An arginine projected from the helical surface of FliT, a flagellar protein from a Verrucomicrobiota bacterium, and both chains of the starting antibody Fv reached toward it. All structures and binding effects described here came from computation, not experiment.

Target sequence: MSAKQNLLNAYESWEQLTQREGAAITRSDWVGVSECQKNKQELQRQIINLTDAARAESVEAGVETKRFDTDLRQIVNRLIALENSNSELISERRQTAELQRAELDQTSRNLRRMQKSYVQPATAVWQSYS

Starting Fv: VH: EVKLQESGGGLVQPGGSLKLSCATSGFSFNNYMMYWVRQTPEKRLEWVAYIILMINLIYYPDTVKGRFTISRDNAKNTLYLQMSRLKSEDTAMYYCARDRGLGRIDYWGQGTTVTVSS VL: DIVLTQSPSSLSASLGDTITITCHASQNIKDWLSWYQQKPGNIPKLLIYKASSLGTGVPSRFSGSGSGTGFTLTISSLQPEDIATYYCQQNFYPEDTFGGGTKLEIK

Here is the predicted structure of the unmutated complex.
């Protein structure tokens, strides 16, 4: 199998892993996210080496150099969009968690104020104490 | 908030060298395709380099190949353009820019001016 | 090398007009064409990608069409803030070529 075909197969695997990663982010499967990222690290190393080999192949053939670079451009255009979609999804999940924590903190403060007024049975005056 | 800030432009003589910097913040630097694009005094836009940071894939037009080098410092989230053997036709405003995929250059810096004049 | 030819190079129109700008590619680029707007003194802004998809926050009076070698940017209900130079860019081939620009003036 040519270096170009091996490179195209590696990018297909990368795209599939990135889609799996996105699904895992959505369901908060952080073990699954970590596994996808680990597999993508190895795939990155393979893609770098395969790109060099595929370019050398295209130079020897002459005729395929423009087609090779055009195929890469198409793949890169899609892959970057997928990676950035996942980055945005992680950012949205972090922001939602921060908002939920702020709501829990406010509820906890409200409950402590109510408990203080309950412990002071004489008057409501100590409710303004907090 | 996404920010791109170019620096390092100036006046240089033909045959001279200059290194441009683009400080970035507010995004996951490695996940993007990054460009240097120049705008000539005639208002033409010309790409002069791009890099797909994740796979270190770099491309140059023939007009600058061998004279210009794009590089990065991931620790500083900074993109560079080393320019050598400068010519009068390299005179332009140089922008760094971010592409988020599908042909979407969605953020541009304010630019830095390079003037090549004797 | 791929060449993008924009027409017209400049045009003058009235508020409320509908105008069209064309971009011709010397080779087939399928639908991989983007349009950018550069207002005077400003940096470029993405309007259209993939020939017809609207960029984020772009008013719906902007639209794009075409495929292959012929592409059109349409601006309807022309507004004062539409004074700009418009550029097409291909991203099918690695030579990320820009068109020469179309300068729009409002009478």
């Amino acid at each position: 199998m040519s270096a170009k075909q091996n490179l195209l197969n590696a990018y297909e695997s990368w795209e599939q892993l990135t889609q799996r990663e996105g699904a895992a982010i959505t369901r908060s499967d952080w073990v699954g996210v970590s596994e996808c990222q680990k597999n993508k690290q190895e795939l990155q190393r393979q893609i770098i080496n395969l790109t060099d080999a595929a370019r050398a192949e295209s130079v020897e053939a002459g005729v395929e150099t423009k087609r090779f670079d055009t195929d890469l451009r198409q793949i890169v255009n899609r892959l970057i969009a997928l990676e950035n979609s996942n980055s945005e999804l992680i950012s949205e999940r972090r922001q939602t968690a921060e908002l939920q924590r702020a709501e829990l903190d406010q509820t906890s403060r409200n409950l402590r104020r109510m408990q203080k007024s309950y412990v002071q049975p004489a008057t409501a005056v100590w409710q303004s104490y907090s | 908030e996404v920010k791109l800030q170019e620096s390092g432009g100036g006046l240089v003589q033909p045959g001279g060298s200059l290194k441009l910097s683009c400080a970035t913040s507010g995004f996951s630097f490695n996940n993007y395709m990054m460009y240097w694009v120049r705008q000539t005094p005639e208002k033409r836009l010309e790409w002069v380099a791009y890099i797909i940071l994740m796979i270190n894939l770099i491309y140059y037009p023939d007009t600058v190949k061998g004279r210009f080098t794009i590089s990065r410092d991931n620790a500083k989230n900074t993109l560079y353009l080393q320019m050598s053997r400068l010519k009068s036709e390299d005179t332009a405003m140089y922008y760094c820019a971010r592409d988020r995929g599908l042909g979407r250059i969605d953020y541009w810096g304010q630019g830095t001016t390079v003037t090549v004049s004797s | 090398d791929i060449v993008l030819t924009q027409s017209p190079s400049s045009l003058s129109a009235s508020l409320g007009d509908t105008i069209t700008i064309t971009c011709h590619a010397s080779q087939n680029i399928k639908d991989w064409l983007s349009w950018y707007q550069q207002k005077p003194g400003n940096i470029p802004k993405l309007l259209i990608y993939k020939a017809s998809s609207l960029g984020t926050g772009v008013p719906s009076r902007f639209s794009g069409s075409g495929s292959g070698t012929g592409f059109t940017l349409t601006i309807s209900s022309l507004q004062p803030e539409d004074i700009a130079t418009y550029y097409c860019q291909q991203n099918f081939y690695p030579e990320d070529t820009f068109g020469g620009g179309t300068k729009l003036e409002i009478k």

That arginine, target R73, formed a hydrogen bond with heavy-chain Y35 and a salt bridge with light-chain D96. Nearby, heavy-chain CDR-H2 lay against a hydrophobic patch that included target Y11, I47, L72, V76 and I80. Numbering runs sequentially along each chain and follows no antibody scheme.

## Candidate 1

Heavy-chain I55L + light-chain P94V altered a CDR-H2 isoleucine touching target Y11 and I47 and a CDR-L3 proline touching target D69 and T70. Predicted binding barely moved, and neither was kept. L55 retained only Y11 and V94 only D69, losses perhaps offset by new packing from heavy-chain Y50 and M54.

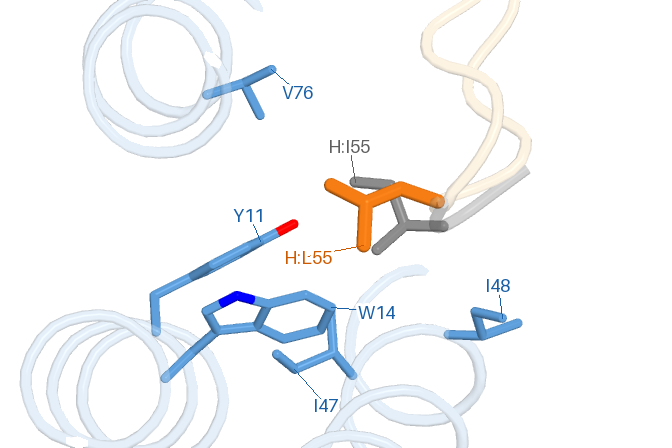
Heavy-chain I55L near target Y11, I47 and V76, with the old side chain gray, the new one orange and target residues blue. Dashes in these pictures mark polar contacts in a single prediction; the description keeps to bonds found in a majority of the models.

## Candidate 2

Heavy-chain Y32A removed a CDR-H1 ring that rested on target N84. The substitution was predicted to improve binding, and this became the running best. A32 made no stable contact and heavy-chain I52 lost target I80, so the contacts did not explain the gain.

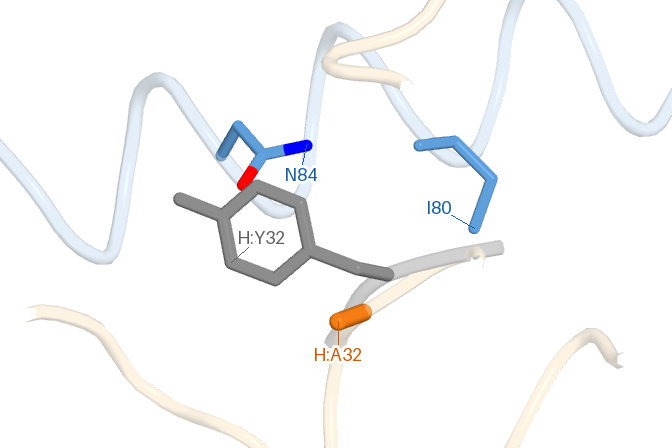
Heavy-chain Y32A beside target I80 and N84.

## Candidate 3

Heavy-chain M33F replaced a CDR-H1 methionine lying against target I80. It was predicted to impair binding and was dropped. The ring touched target R73, V76, N77 and I80, so broader contact was not enough; a rigid side chain may have been harder to accommodate.

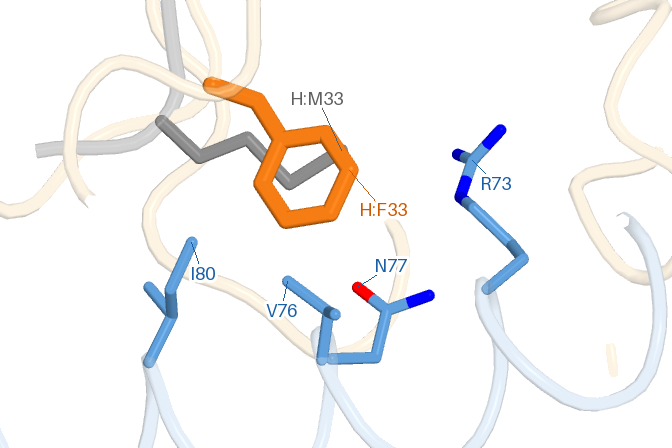
Heavy-chain M33F among target R73, V76, N77 and I80.

## Candidate 4

Heavy-chain Y50V + light-chain F92L changed a CDR-H2 tyrosine hydrogen-bonded to target R73 and a CDR-L3 phenylalanine spanning target T70 and Q74. Modelled binding weakened, and the pair was discarded. V50 had no lasting contact, L92 kept only Q74, and hydrogen bonds to target D69 and N77 disappeared elsewhere. Either smaller side chain could have been responsible.

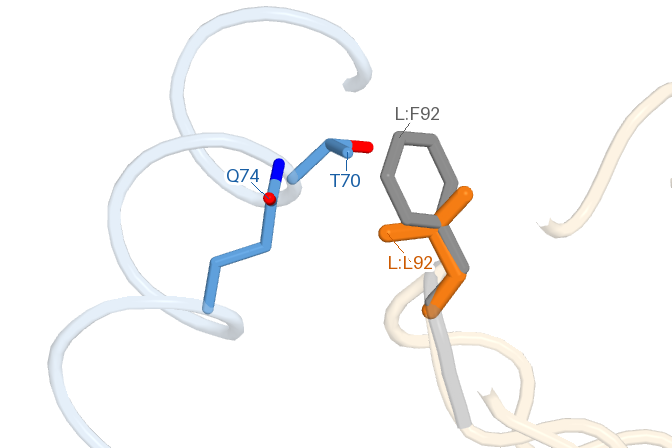
Light-chain F92L beside target T70 and Q74.

## Candidate 5

Heavy-chain Y35Q + light-chain F92I exchanged the CDR-H1 tyrosine bonded to target R73 and, again, the ring on target T70 and Q74. The prediction was impaired binding, so the running best stood. Q35 only grazed R73 and I92 lost T70, suggesting that neither matched the reach of the ring it replaced.

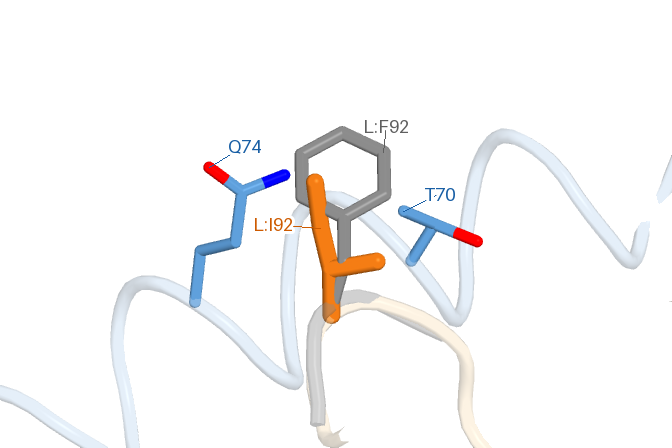
Light-chain F92I beside target T70 and Q74.

## Candidate 6

Light-chain F92Y added a hydroxyl to the ring lying on target T70 and Q74. Predicted binding stayed about level, and F92 remained. Y92 preserved both contacts and added a backbone hydrogen bond to Q74, consistent with either ring fitting this surface.

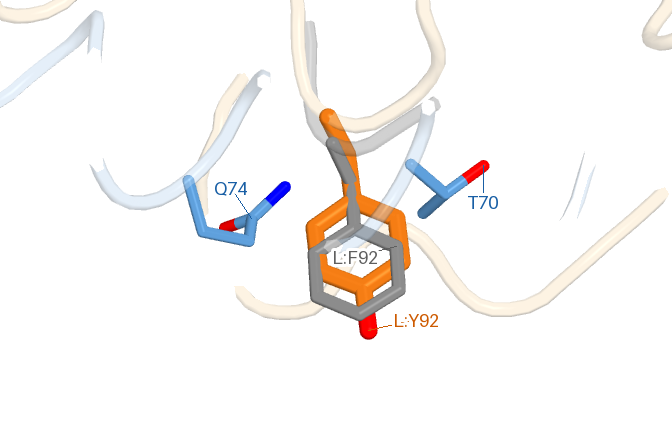
Light-chain F92Y against target T70 and Q74.

## Candidate 7

Light-chain N91S shortened a CDR-L3 residue that had a backbone hydrogen bond to target N77. No real change in binding was predicted, and it was not adopted. Serine kept the bond, which probably depended little on side-chain length.

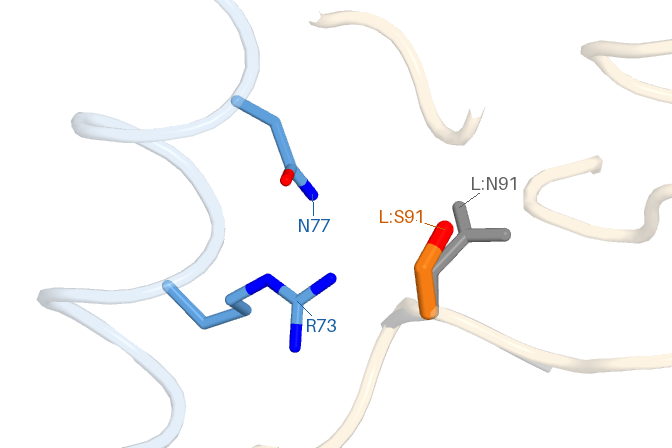
Light-chain N91S near target R73 and N77.

## Candidate 8

Heavy-chain M33F + L57E combined the substitution over target I80 with a charge in place of the CDR-H2 leucine touching target L72. Together they were predicted to improve binding, and both entered the running best.

F33 made the same contacts as in candidate 3. E57 still touched L72 and formed a salt bridge with target R55, despite lying near the acidic D52. Heavy-chain M54 and I55 gained packing on target I80 and L72 respectively, while light-chain N91 traded target N77 for R73. Since M33F alone had fared worse, L57E made the difference in this pairing, plausibly through the salt bridge. Whether it needed F33 was untested.

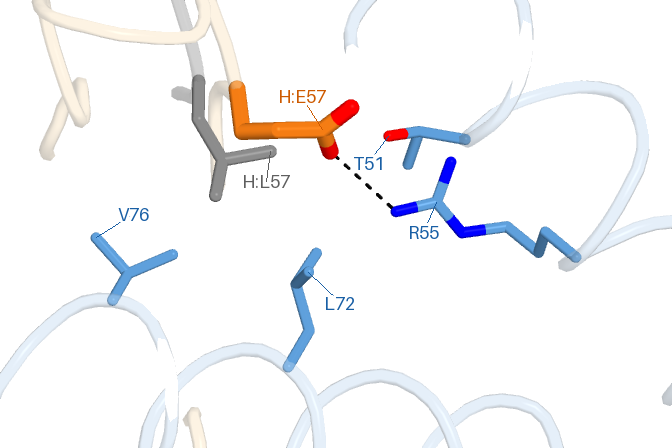
Heavy-chain L57E among target T51, R55, L72 and V76.

## Candidate 9

Light-chain N91S + F92Y revisited the residue now backbone-bonded to target R73 and its neighbor on target T70 and Q74. The pair left predicted binding essentially unchanged and was set aside. All these contacts survived, as might be expected of conservative replacements.

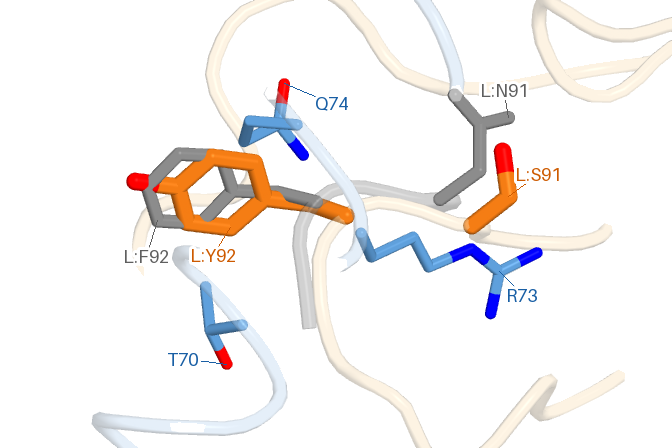
Light-chain N91S + F92Y near target T70, R73 and Q74.

## Candidate 10

Light-chain N91S was tried alone at the backbone bond to target R73. Its computed effect on binding was negligible, and N91 stayed. The bond persisted and heavy-chain Y59 regained a hydrogen bond to target D69. Either small polar residue apparently served at light-chain 91.

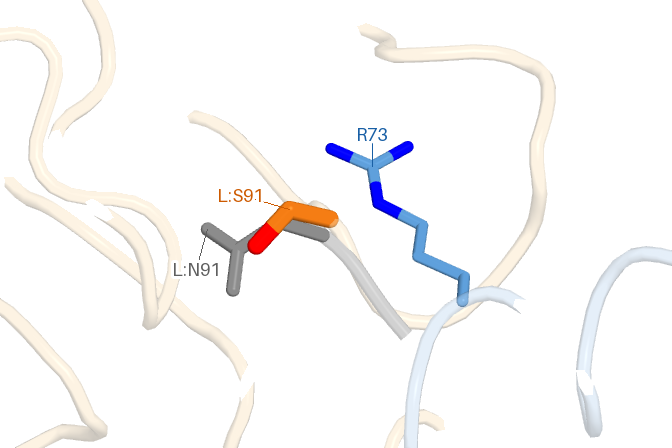
Light-chain N91S beside target R73.

## Candidate 11

Heavy-chain N31R + light-chain D96F replaced a CDR-H1 asparagine contacting target E83 and N84 and the CDR-L3 aspartate paired with target R73. Binding was predicted to be much the same, and neither was retained. R31 reached target W14 and the like-charged K40, while F96 hardly met R73. The salt bridge may have been dispensable, or new hydrogen bonds from heavy-chain Y59 and R98 may have compensated.

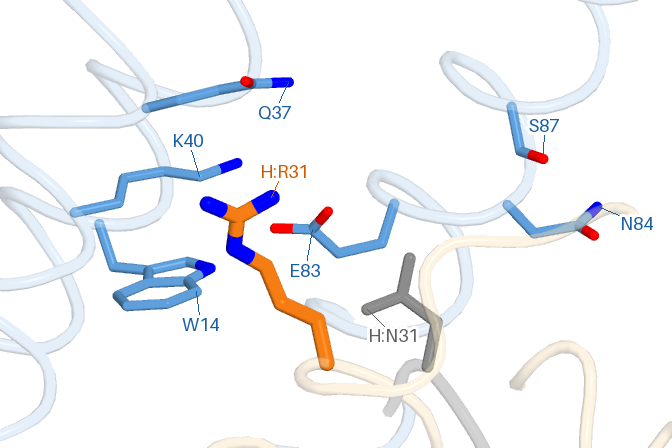
Heavy-chain N31R near target W14, K40, E83 and N84.

## Candidate 12

Heavy-chain Y50M + Y59E replaced two CDR-H2 tyrosines, the first bonded to target R73 and the second resting on target D69. This was predicted to impair binding severely, and it was rejected. M50 held no steady contact, and E59 put a negative charge beside D69. The lost bond and charge repulsion were both plausible causes.

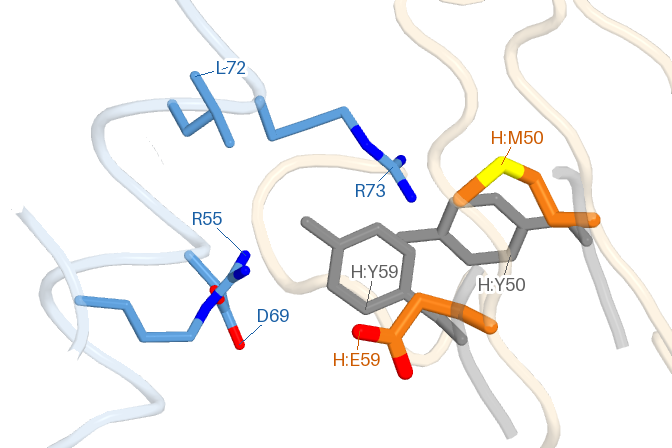
Heavy-chain Y50M + Y59E near target R55, D69, L72 and R73.

## Candidate 13

Light-chain F92Y + Y93P altered adjacent CDR-L3 rings, the first on target T70 and Q74, the second on K66 and T70. Predicted binding fell, leaving the running best in place. Y92 moved to K66, P93 met target D69, T70 and R73, and heavy-chain Y35 lost its bond to R73. As F92Y had been neutral before, the proline probably disturbed the loop's placement.

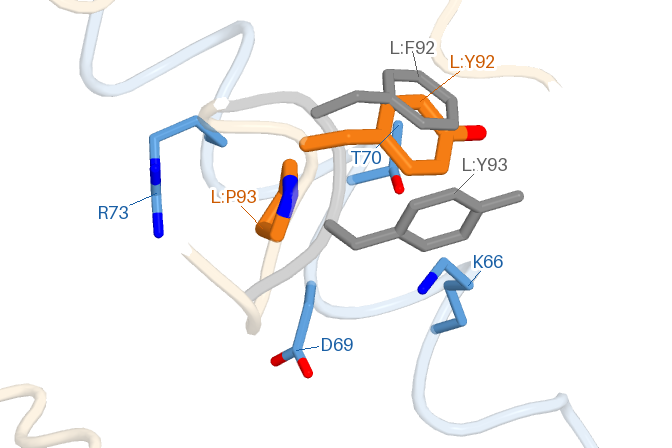
Light-chain F92Y + Y93P near target K66, D69, T70 and R73, with the old binder laid onto the new pose.

## Candidate 14

Light-chain Y93W enlarged the ring on target K66 and T70. Modelled binding held roughly steady, so Y93 was kept. W93 preserved both contacts, reached target R67 and gained a backbone hydrogen bond to R73, while light-chain N91 lost its own. The position seemed to have room for bulk without rewarding it.

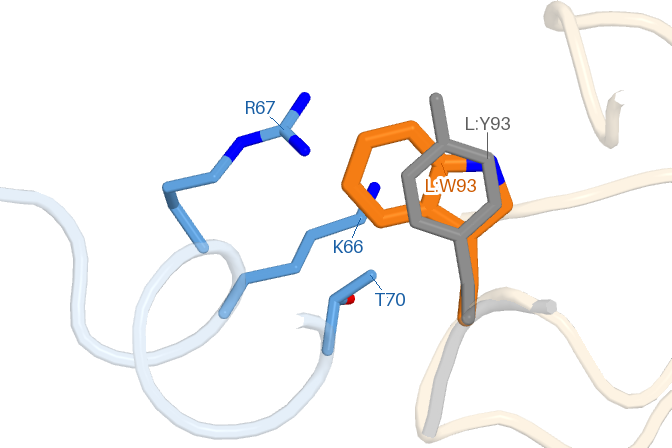
Light-chain Y93W against target K66, R67 and T70.

## Candidate 15

Heavy-chain Y35Q + I55N changed the tyrosine bonded to target R73 and the isoleucine nestled against target Y11, I47 and L72. Predicted binding was greatly impaired, and both were abandoned. The complex could not be modelled reliably, so new contacts were unknown. An amide would suit that hydrophobic patch poorly, but Y35Q could also have contributed.

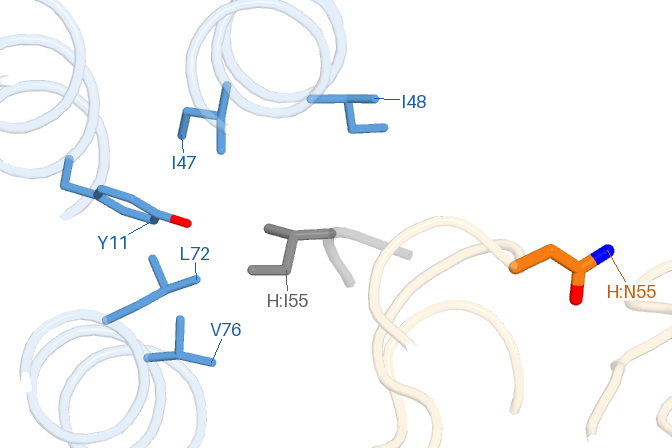
Heavy-chain I55N near target Y11, I47, L72 and V76, with the variant laid onto the earlier design's pose.

## Candidate 16

Heavy-chain E57T + light-chain Y93F replaced the glutamate contacting target R55 and L72 and trimmed the hydroxyl from the ring on target K66 and T70. The pair was predicted to impair binding and went no further. T57 merely brushed target T51 and R55, and F93 kept only K66. Losing the salt bridge was a likely cause, though not an isolated one.

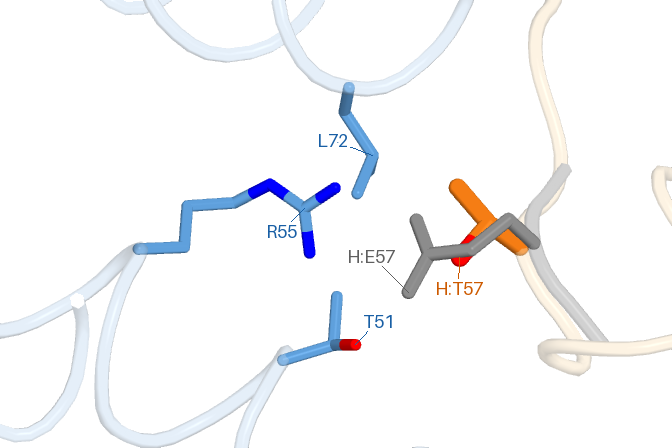
Heavy-chain E57T near target T51, R55 and L72.

## Candidate 17

Heavy-chain Y59V + light-chain N91F shrank the residue on target D69 and enlarged the one backbone-bonded to target R73. Computed binding dropped sharply, and neither was carried forward. V59 made no stable contact, and F91 scarcely reached target R73 and N77. A gap at one position or crowding at the other could have explained it.

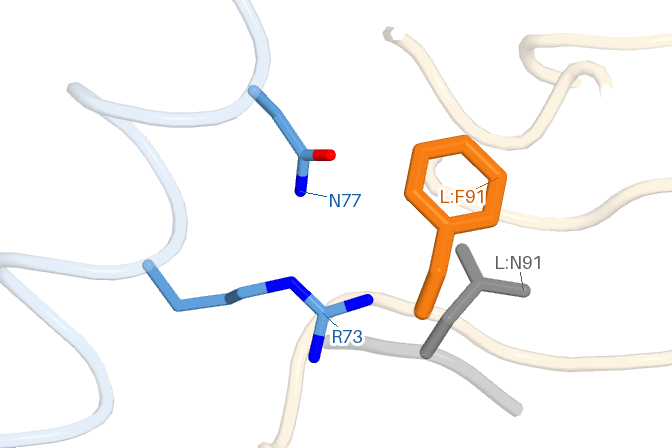
Light-chain N91F near target R73 and N77.

## The resulting design

Candidate 8 was the overall best, carrying heavy-chain Y32A + M33F + L57E. It was predicted to bind better than the starting Fv, with a moderately confident interface.

Final Fv: VH: EVKLQESGGGLVQPGGSLKLSCATSGFSFNNAFMYWVRQTPEKRLEWVAYIILMINEIYYPDTVKGRFTISRDNAKNTLYLQMSRLKSEDTAMYYCARDRGLGRIDYWGQGTTVTVSS VL: DIVLTQSPSSLSASLGDTITITCHASQNIKDWLSWYQQKPGNIPKLLIYKASSLGTGVPSRFSGSGSGTGFTLTISSLQPEDIATYYCQQNFYPEDTFGGGTKLEIK

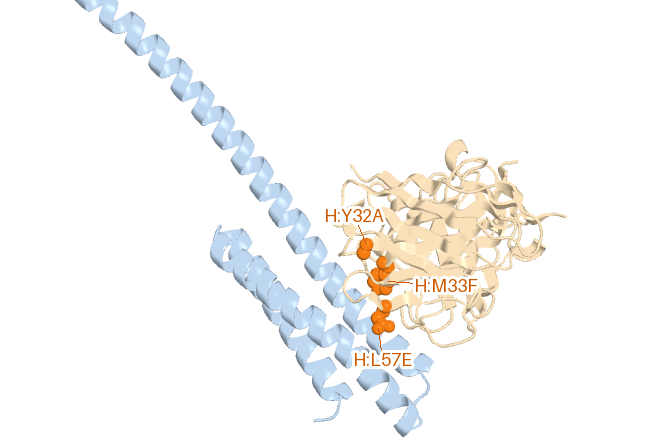
The whole final complex, with FliT pale blue, the Fv pale orange and side chains that differ from the start as orange spheres.

## What FliT wanted from a binder

The predictions favored tyrosines at heavy-chain 35 and 50, hydrogen-bonded to target R73, and at heavy-chain 59, against target D69. Every candidate replacing one fared worse, although each carried a second substitution. They also favored hydrophobic heavy-chain 54 and 55 on the patch around target Y11, I47 and I80, and a glutamate at heavy-chain 57 to meet target R55 at its edge. Alanine was preferred to tyrosine at heavy-chain 32, while phenylalanine at 33 was supported only alongside E57. Heavy-chain R100 and L102 held target N84, E88 and N77, but were never varied.

In the light chain, the predictions favored a small polar residue at 91 and aromatic rings at 92 and 93 that kept contact with target T70. They argued, on paired substitutions only, against an acid facing target D69, a polar residue at heavy-chain 55, bulk at light-chain 91, an aliphatic side chain at light-chain 92 and proline at light-chain 93. Extra contacts alone were a poor guide to predicted binding.